Student: An exposed valine sits among the strands of this site, with acidic side chains nearby. The target is a putative auto-transporter adhesin head GIN domain-containing protein from Pedobacter, possibly just one domain: MKTSIKTLFASALTAIVLTSSAFTTFAKDTTPVSASAAVKFNKVVVTGNAKVVLVQGNSESVTTNDELSANTTVQQKGYTLYINSTESSPATIYVNVKDLQRIDASNTAQVKTRGNFDLAVLQIFLKDGAKANVNAKVGSLYTDMKDQSDLKLSGSSAEHSLVRNDVSKLNLNDFVIAKL

Our starting minibinder has 65 residues: NPPLTPAQEELLRSYFRHYLEFYKRKGGPRSEAYRQFREFVENNGGEQAIKFADLLIAEAEAQDQ

Modelled complex:
């Protein structure tokens, strides 16, 4: 029974994130984000059955391969980009982000990276039936998987903190811990 | 806002280390690592985390002198 210390570290990561002032800023001015974002963001929250491709770039932008319907929303609150879709066949939303700090995915959302991410810190939170395929080189990676979520990691991290239940699916075949 | 636990303090120290190593590898000044770490904590932490991050940065800046 030596899970208490690891649970505290996972809870500490979650507590820092949960006490983030980002949760208190959603009452401020919010502007629906069009297919192109003008304001910096570094966290992405994907819900519904939305499909998102994340690309690391020199600036923040959001584009799509098709017109967004009324059943698809892209909204920025503070530094967080929120993407939701209830479409039966959702358009793919492409997100350029300079410094990706956090991915939250739930429901049946699908998130993948394209290209290589090089990051100091990344947090990944998956629940429900969400699926993510993340390729990154990360200093400190935190992963929290609930329900029947599904994660494939590739690339490397110097540190990886992992919290998952028995029914989540985690593929680490192409992922390494690369301490120097 | 409750005070940080020791585990939360250790996590912030770990994040600070990784920001320092990341920006060192990129060939940037240490001040860039301080700024980016502070921004991460501002975006993802509460008031107590921000105060602790400022303390860590101040300690590191004193060593740079």
């Amino acid at each position: 029974m030596k899970t208490s210390i690891k649970t505290l570290f996972a809870s500490a990561l979650t507590a820092i994130v949960l006490t983030s002032s980002a949760f208190t800023t959603f009452a401020k001015d919010t502007t629906p984000v069009s297919a192109s974002a003008a304001v910096k963001f570094n966290k992405v929250v994907v819900t519904g059955n939305a499909k998102v491709v994340l690309v690391q770039g020199n600036s923040e932008s959001v584009t799509t391969n098709d017109e967004l319907s009324a059943n698809t929303t892209v909204q920025q609150k503070g530094y967080t980009l929120y993407i939701n879709s209830t479409e039966s066949s959702p358009a793919t939303i492409y997100v350029n982000v300079k410094d990706l700090q956090r991915i939250d995915a739930s429901n049946t959302a699908q998130v993948k990276t394209r290209g290589n991410f090089d990051l100091a810190v990344l947090q990944i939170f998956l629940k429900d039936g969400a699926k993510a395929n993340v390729n990154a080189k990360v200093g400190s990676l935190y992963t929290d998987m609930k329900d029947q979520s599904d994660l494939k990691l590739s690339g490397s991290s110097a540190e990886h903190s992992l919290v998952r239940n028995d029914v989540s699916k985690l593929n680490l075949n192409d992922f390494v811990i690369a301490k120097l | 806002n409750p005070p940080l636990t020791p585990a939360q303090e250790e996590l912030l120290r770990s994040y600070f280390r990784h920001y320092l190593e990341f920006y060192k590898r990129k060939g940037g000044p240490r001040s860039e690592a301080y700024r980016q770490f502070r921004e991460f904590v501002e975006n993802n932490g509460g008031e107590q985390a921000i105060k602790f991050a400022d303390l860590l940065i101040a300690e590191a800046e004193a060593q740079d002198q």

Tutor: That valine is the target's Val121, which both binder helix 1 and helix 2 touch. Every structure and binding verdict here comes from computation, not experiment. Each mutant changes the best binder so far, the template.

Student: Ser14, on helix 1, hydrogen-bonds to target Glu159. If we put tyrosine in place of Ser14, do we lose affinity?

Tutor: Yes, predicted affinity falls sharply. The mutant has no reliable modelled placement, so crowding by the large ring is only a guess.

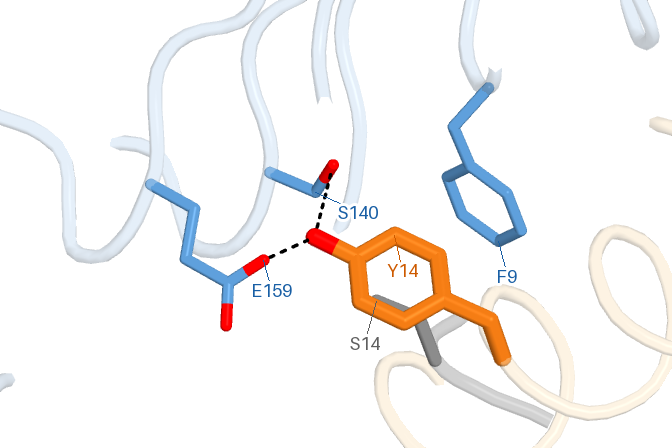
Tyrosine (orange) in place of Ser14 (gray), with target Phe9, Ser140 and Glu159 (blue). These views use one predicted model apiece and draw its polar contacts as dashes; a bond that most other predictions lack is treated as absent in the text.

Student: Gly45, in a binder loop, has no lasting target contact. Is serine in place of Gly45 bad news for binding?

Tutor: No, it is predicted to be good news, and this becomes the template. Serine makes no lasting contact either, but the binder shifts: its Leu11 meets target Tyr142, and its Ser14 hydrogen-bonds to target Ser140. Perhaps a less flexible loop helps indirectly.

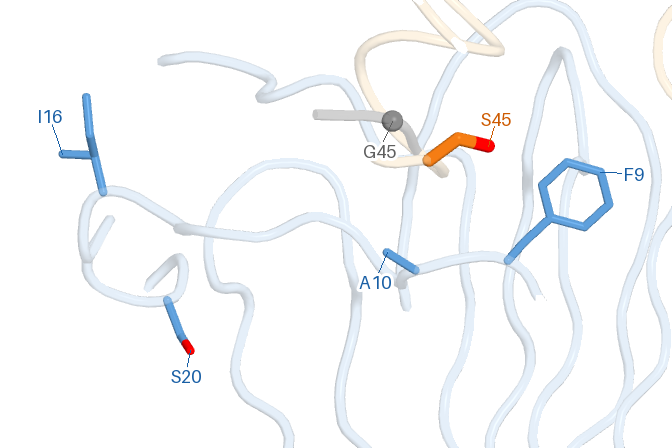
Serine in place of Gly45, with target Phe9, Ala10, Ile16 and Ser20.

Student: Lys26, on helix 1, forms a salt bridge with target Asp118. Would isoleucine in place of Lys26 bind better or worse than the template?

Tutor: Far worse, by prediction. Isoleucine finds no steady partner and the binder moves, probably because the charge pairing is gone.

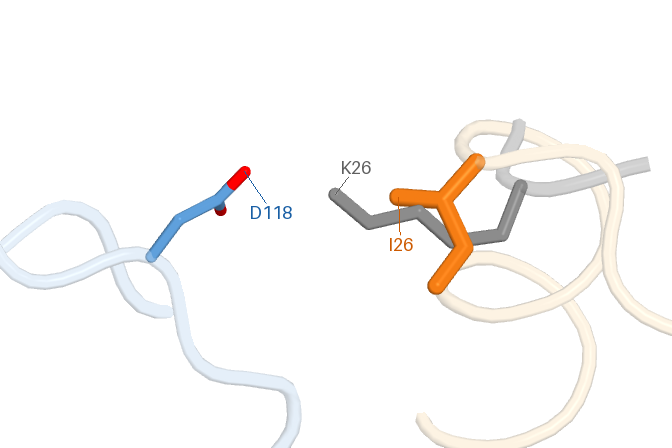
Isoleucine in place of Lys26, with target Asp118.

Student: Tyr15, on helix 1, rests against target Val121 and Ser140 and hydrogen-bonds to Gln123. Does phenylalanine in place of Tyr15 undermine what the template does well?

Tutor: No, it builds on it in the predictions, and we keep it alongside Ser45. The ring now lies against target Val121, Gln123, Ser140 and Tyr142. Dropping the hydroxyl may allow a snugger fit that outweighs the hydrogen bond.

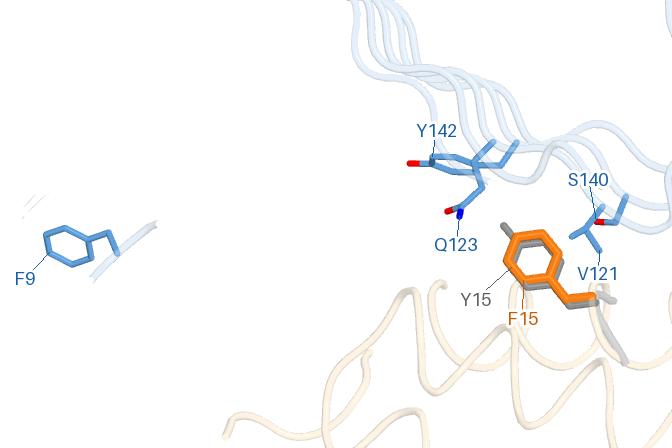
Phenylalanine in place of Tyr15, with target Val121, Gln123, Ser140 and Tyr142.

Student: Glu39, on helix 2, makes a salt bridge to target Lys40. Does tryptophan in place of Glu39 reduce the binder's hold?

Tutor: Yes, the modelled hold is greatly reduced. Tryptophan leans on target Lys40, Asn42 and Tyr79, but its bulk may suit this polar patch poorly as the binder currently sits.

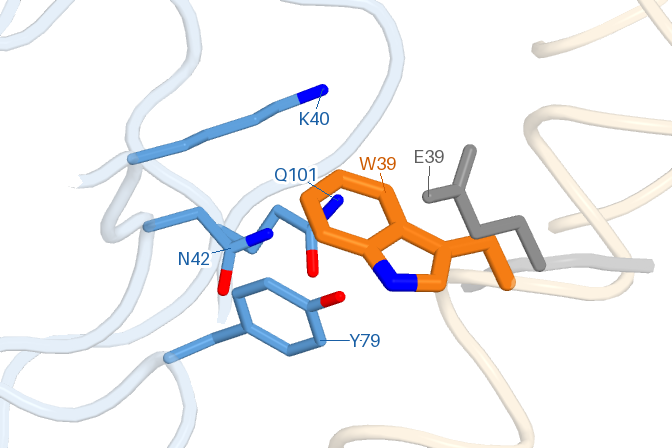
Tryptophan in place of Glu39, with target Lys40, Asn42, Tyr79 and Gln101.

Student: Phe22, on helix 1, covers target Asp118, Leu119 and Ala120. With methionine in place of Phe22, do we lose affinity?

Tutor: Yes, computed affinity drops steeply. Methionine touches the same residues, but the binder shifts. Its His18 and Tyr19 gain contacts, while its Leu11, Ser14 and Phe15 part from target Tyr142, Ser140 and Gln123, respectively. The rigid ring may seat the helix better than a flexible chain can.

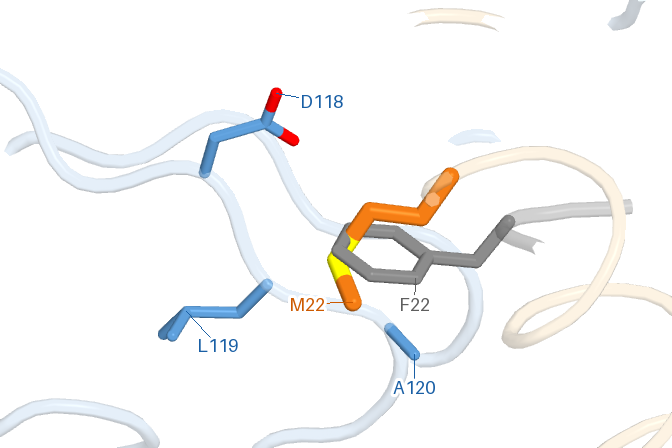
Methionine in place of Phe22, with target Asp118, Leu119 and Ala120.

Student: Our Phe15 nestles among target Val121, Gln123, Ser140 and Tyr142. Would glutamine in place of Phe15 bind better or worse?

Tutor: Worse than the template, the predictions say. Glutamine reaches only Val121, suggesting that this patch prefers a broad nonpolar ring to a polar amide.

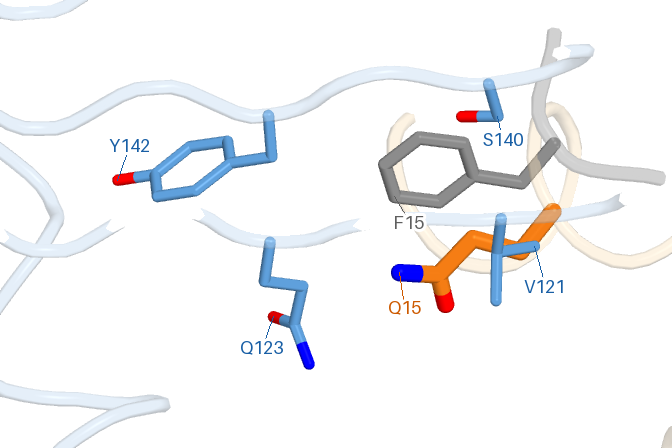
Glutamine in place of Phe15, with target Val121, Gln123, Ser140 and Tyr142.

Student: Leu11, on helix 1, touches target Tyr142. Does methionine in place of Leu11 undermine the template?

Tutor: Yes, it severely undermines predicted binding. Methionine meets target Phe9 instead. Both side chains are hydrophobic, so leucine's branched shape is probably what suits Tyr142.

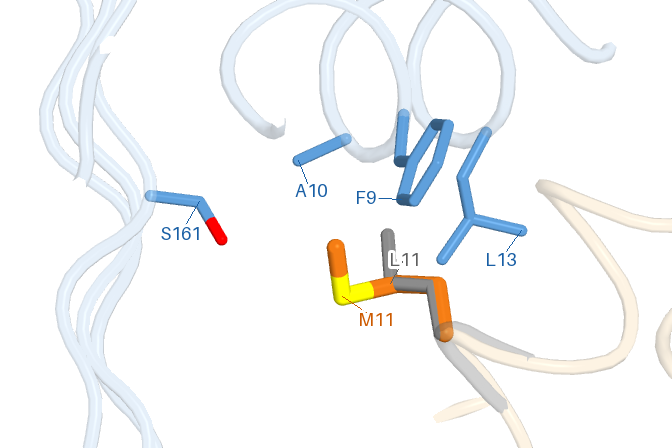
Methionine in place of Leu11, old binder overlaid on the new pose, with target Phe9, Ala10, Leu13 and Ser161.

Student: Arg25, on helix 1, pairs with target Asp118 but lies near the similarly charged Lys137. Does tyrosine in place of Arg25 loosen the hold?

Tutor: Yes, the expected hold is much weaker. Tyrosine keeps no stable contact, and the binder repositions. The salt bridge apparently matters more than relief from repulsion.

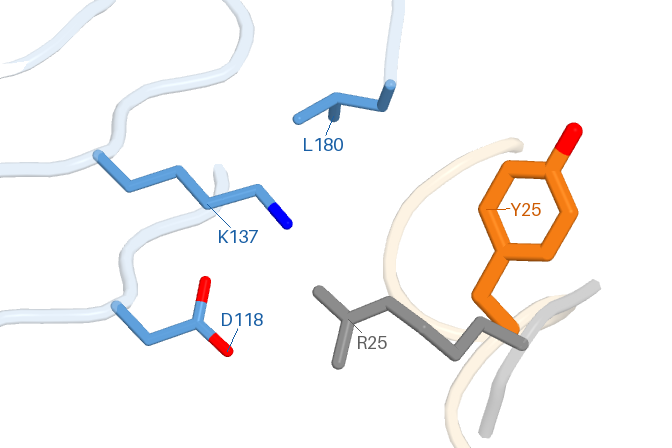
Tyrosine in place of Arg25, with target Asp118, Lys137 and Leu180.

Student: In the template, Arg17 on helix 1 forms a salt bridge with target Glu159. Is asparagine in place of Arg17 going to reduce the grip?

Tutor: Yes, the predicted grip weakens greatly. The binder moves and asparagine has no consistent partner, likely because a short, neutral side chain cannot replace that bridge.

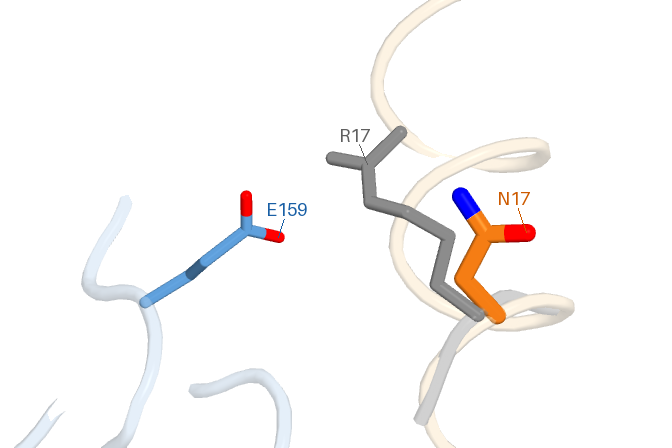
Asparagine in place of Arg17, with target Glu159.

Student: His18, on helix 1, presses against target Gly139, Ser140 and Glu159. If we put alanine in place of His18, do we lose affinity?

Tutor: No, we gain predicted affinity, so Ala18 joins the template. It still touches Gly139 and Ser140, and the binder settles differently. A small methyl group may let the helix sit more comfortably over the glycine.

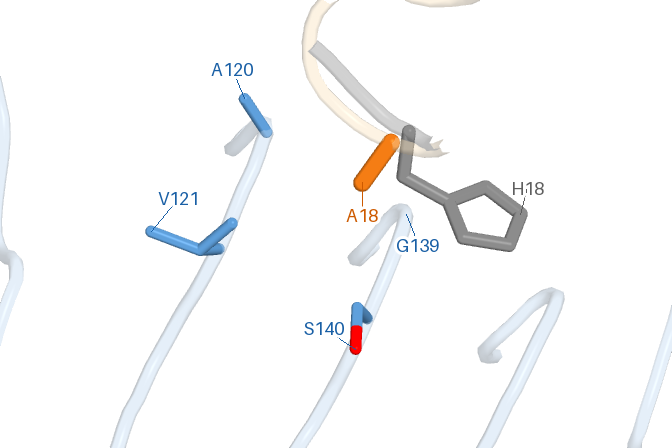
Alanine in place of His18, old binder overlaid on the new pose, with target Ala120, Val121, Gly139 and Ser140.

Student: Arg35, on helix 2, has no regular partner on the target. Is methionine in place of Arg35 bad news?

Tutor: No, neither good nor bad in the predictions, so arginine stays. The binder shifts, but methionine is also unengaged, which may explain the indifference.

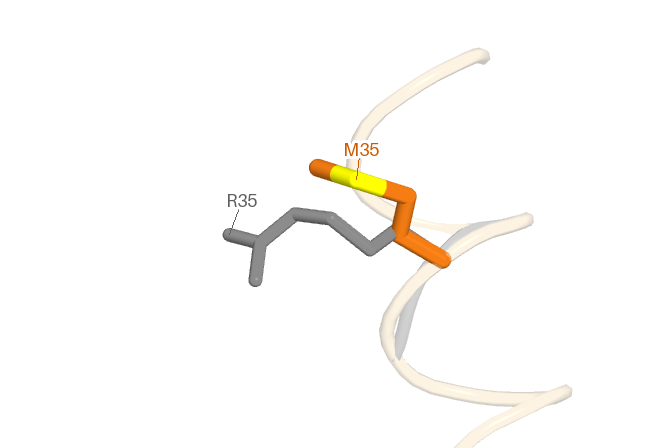
Methionine in place of Arg35, old binder overlaid on the new pose, with no target residue near enough to draw.

Student: Our Glu39 still pairs with target Lys40. Would valine in place of Glu39 bind better or worse?

Tutor: Neither; computed binding is about the same, and the template stands. Valine makes no persistent contact, so that salt bridge seems dispensable here.

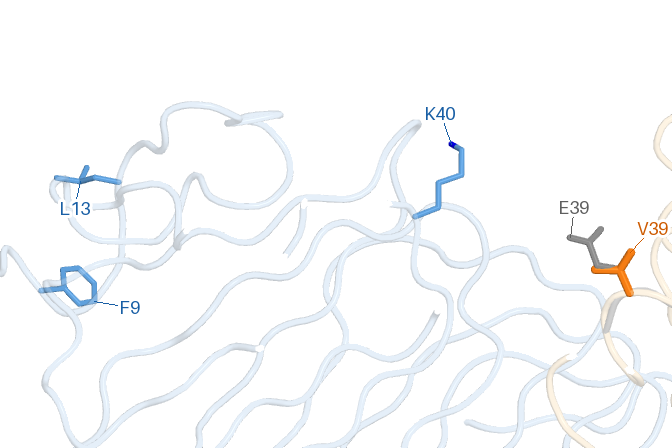
Valine in place of Glu39, with target Phe9, Leu13 and Lys40.

Student: Our Ser14 now hydrogen-bonds to target Ser140 and Glu159. Does aspartate in place of Ser14 undermine the template?

Tutor: Yes, it undermines modelled binding. Aspartate puts negative charge beside Glu159, and binder Arg17 loses its bridge to that residue. Repulsion is the likely cause.

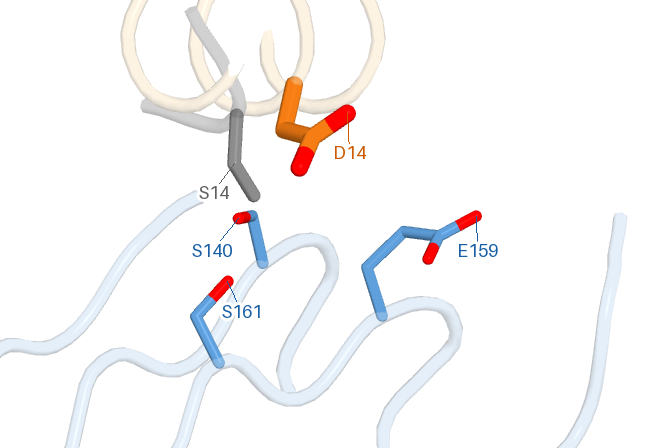
Aspartate in place of Ser14, with target Ser140, Glu159 and Ser161.

Student: With Ala18 in the template and our Glu39 bridging to target Lys40, does tryptophan in place of Glu39 reduce the hold?

Tutor: No, the predicted hold is essentially unaffected, and glutamate stays. The binder shifts, with tryptophan against target Asn42 and Tyr79. This change was very costly earlier, and the templates differ only at position 18. Alanine there may permit a placement that accommodates the ring.

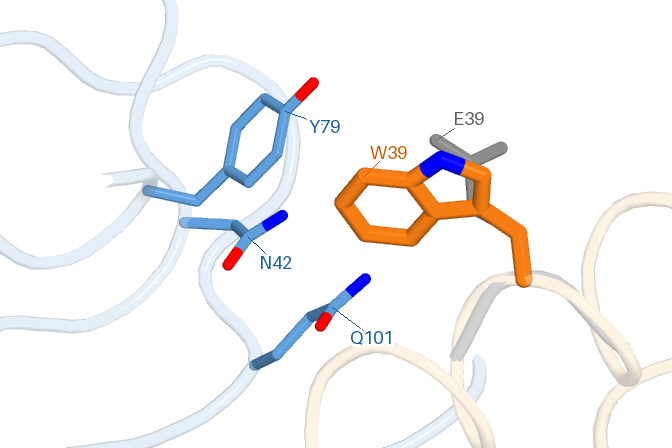
Tryptophan in place of Glu39, old binder overlaid on the new pose, with target Asn42, Tyr79 and Gln101.

Student: Which design comes out best overall?

Tutor: The one combining Phe15, Ala18 and Ser45. It is predicted to bind far better than the start, with a confidently modelled interface: NPPLTPAQEELLRSFFRAYLEFYKRKGGPRSEAYRQFREFVENNSGEQAIKFADLLIAEAEAQDQ

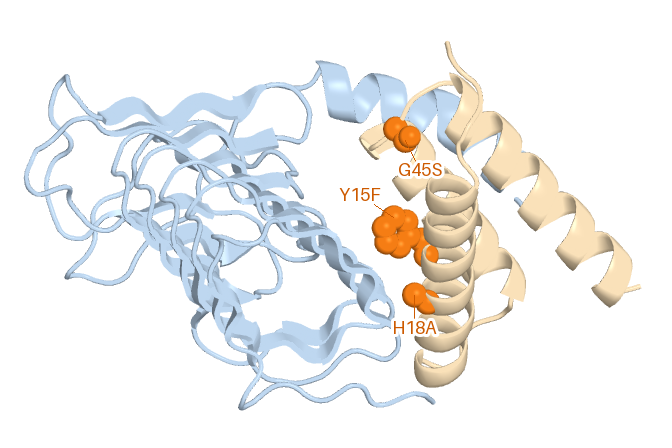
The final complex, target pale blue and binder pale orange, with side chains that differ from the start as orange spheres.

Student: So what does this target want from a binder?

Tutor: The predictions favor a well-shaped nonpolar face on helix 1: Leu11 against target Tyr142, Phe15 beside target Val121, little Ala18 over target Gly139, and Phe22 along target residues 118 to 120. Around that face, they favor positive side chains for the target's acids, Arg17 for Glu159 and both Arg25 and Lys26 for Asp118, plus a small, neutral hydrogen-bonding residue at 14. Serine is preferred to glycine at loop position 45.

The binder's Tyr19, Phe40, Asn43 and Asn44 also make contact, though no mutant tests them. Position 35 appears tolerant, while tolerance at 39 depends on the template. The predictions argue against bulk or negative charge at 14, flexible replacements at 11, 15 and 22, and removing the positive charges that face the target's Asp118 and Glu159.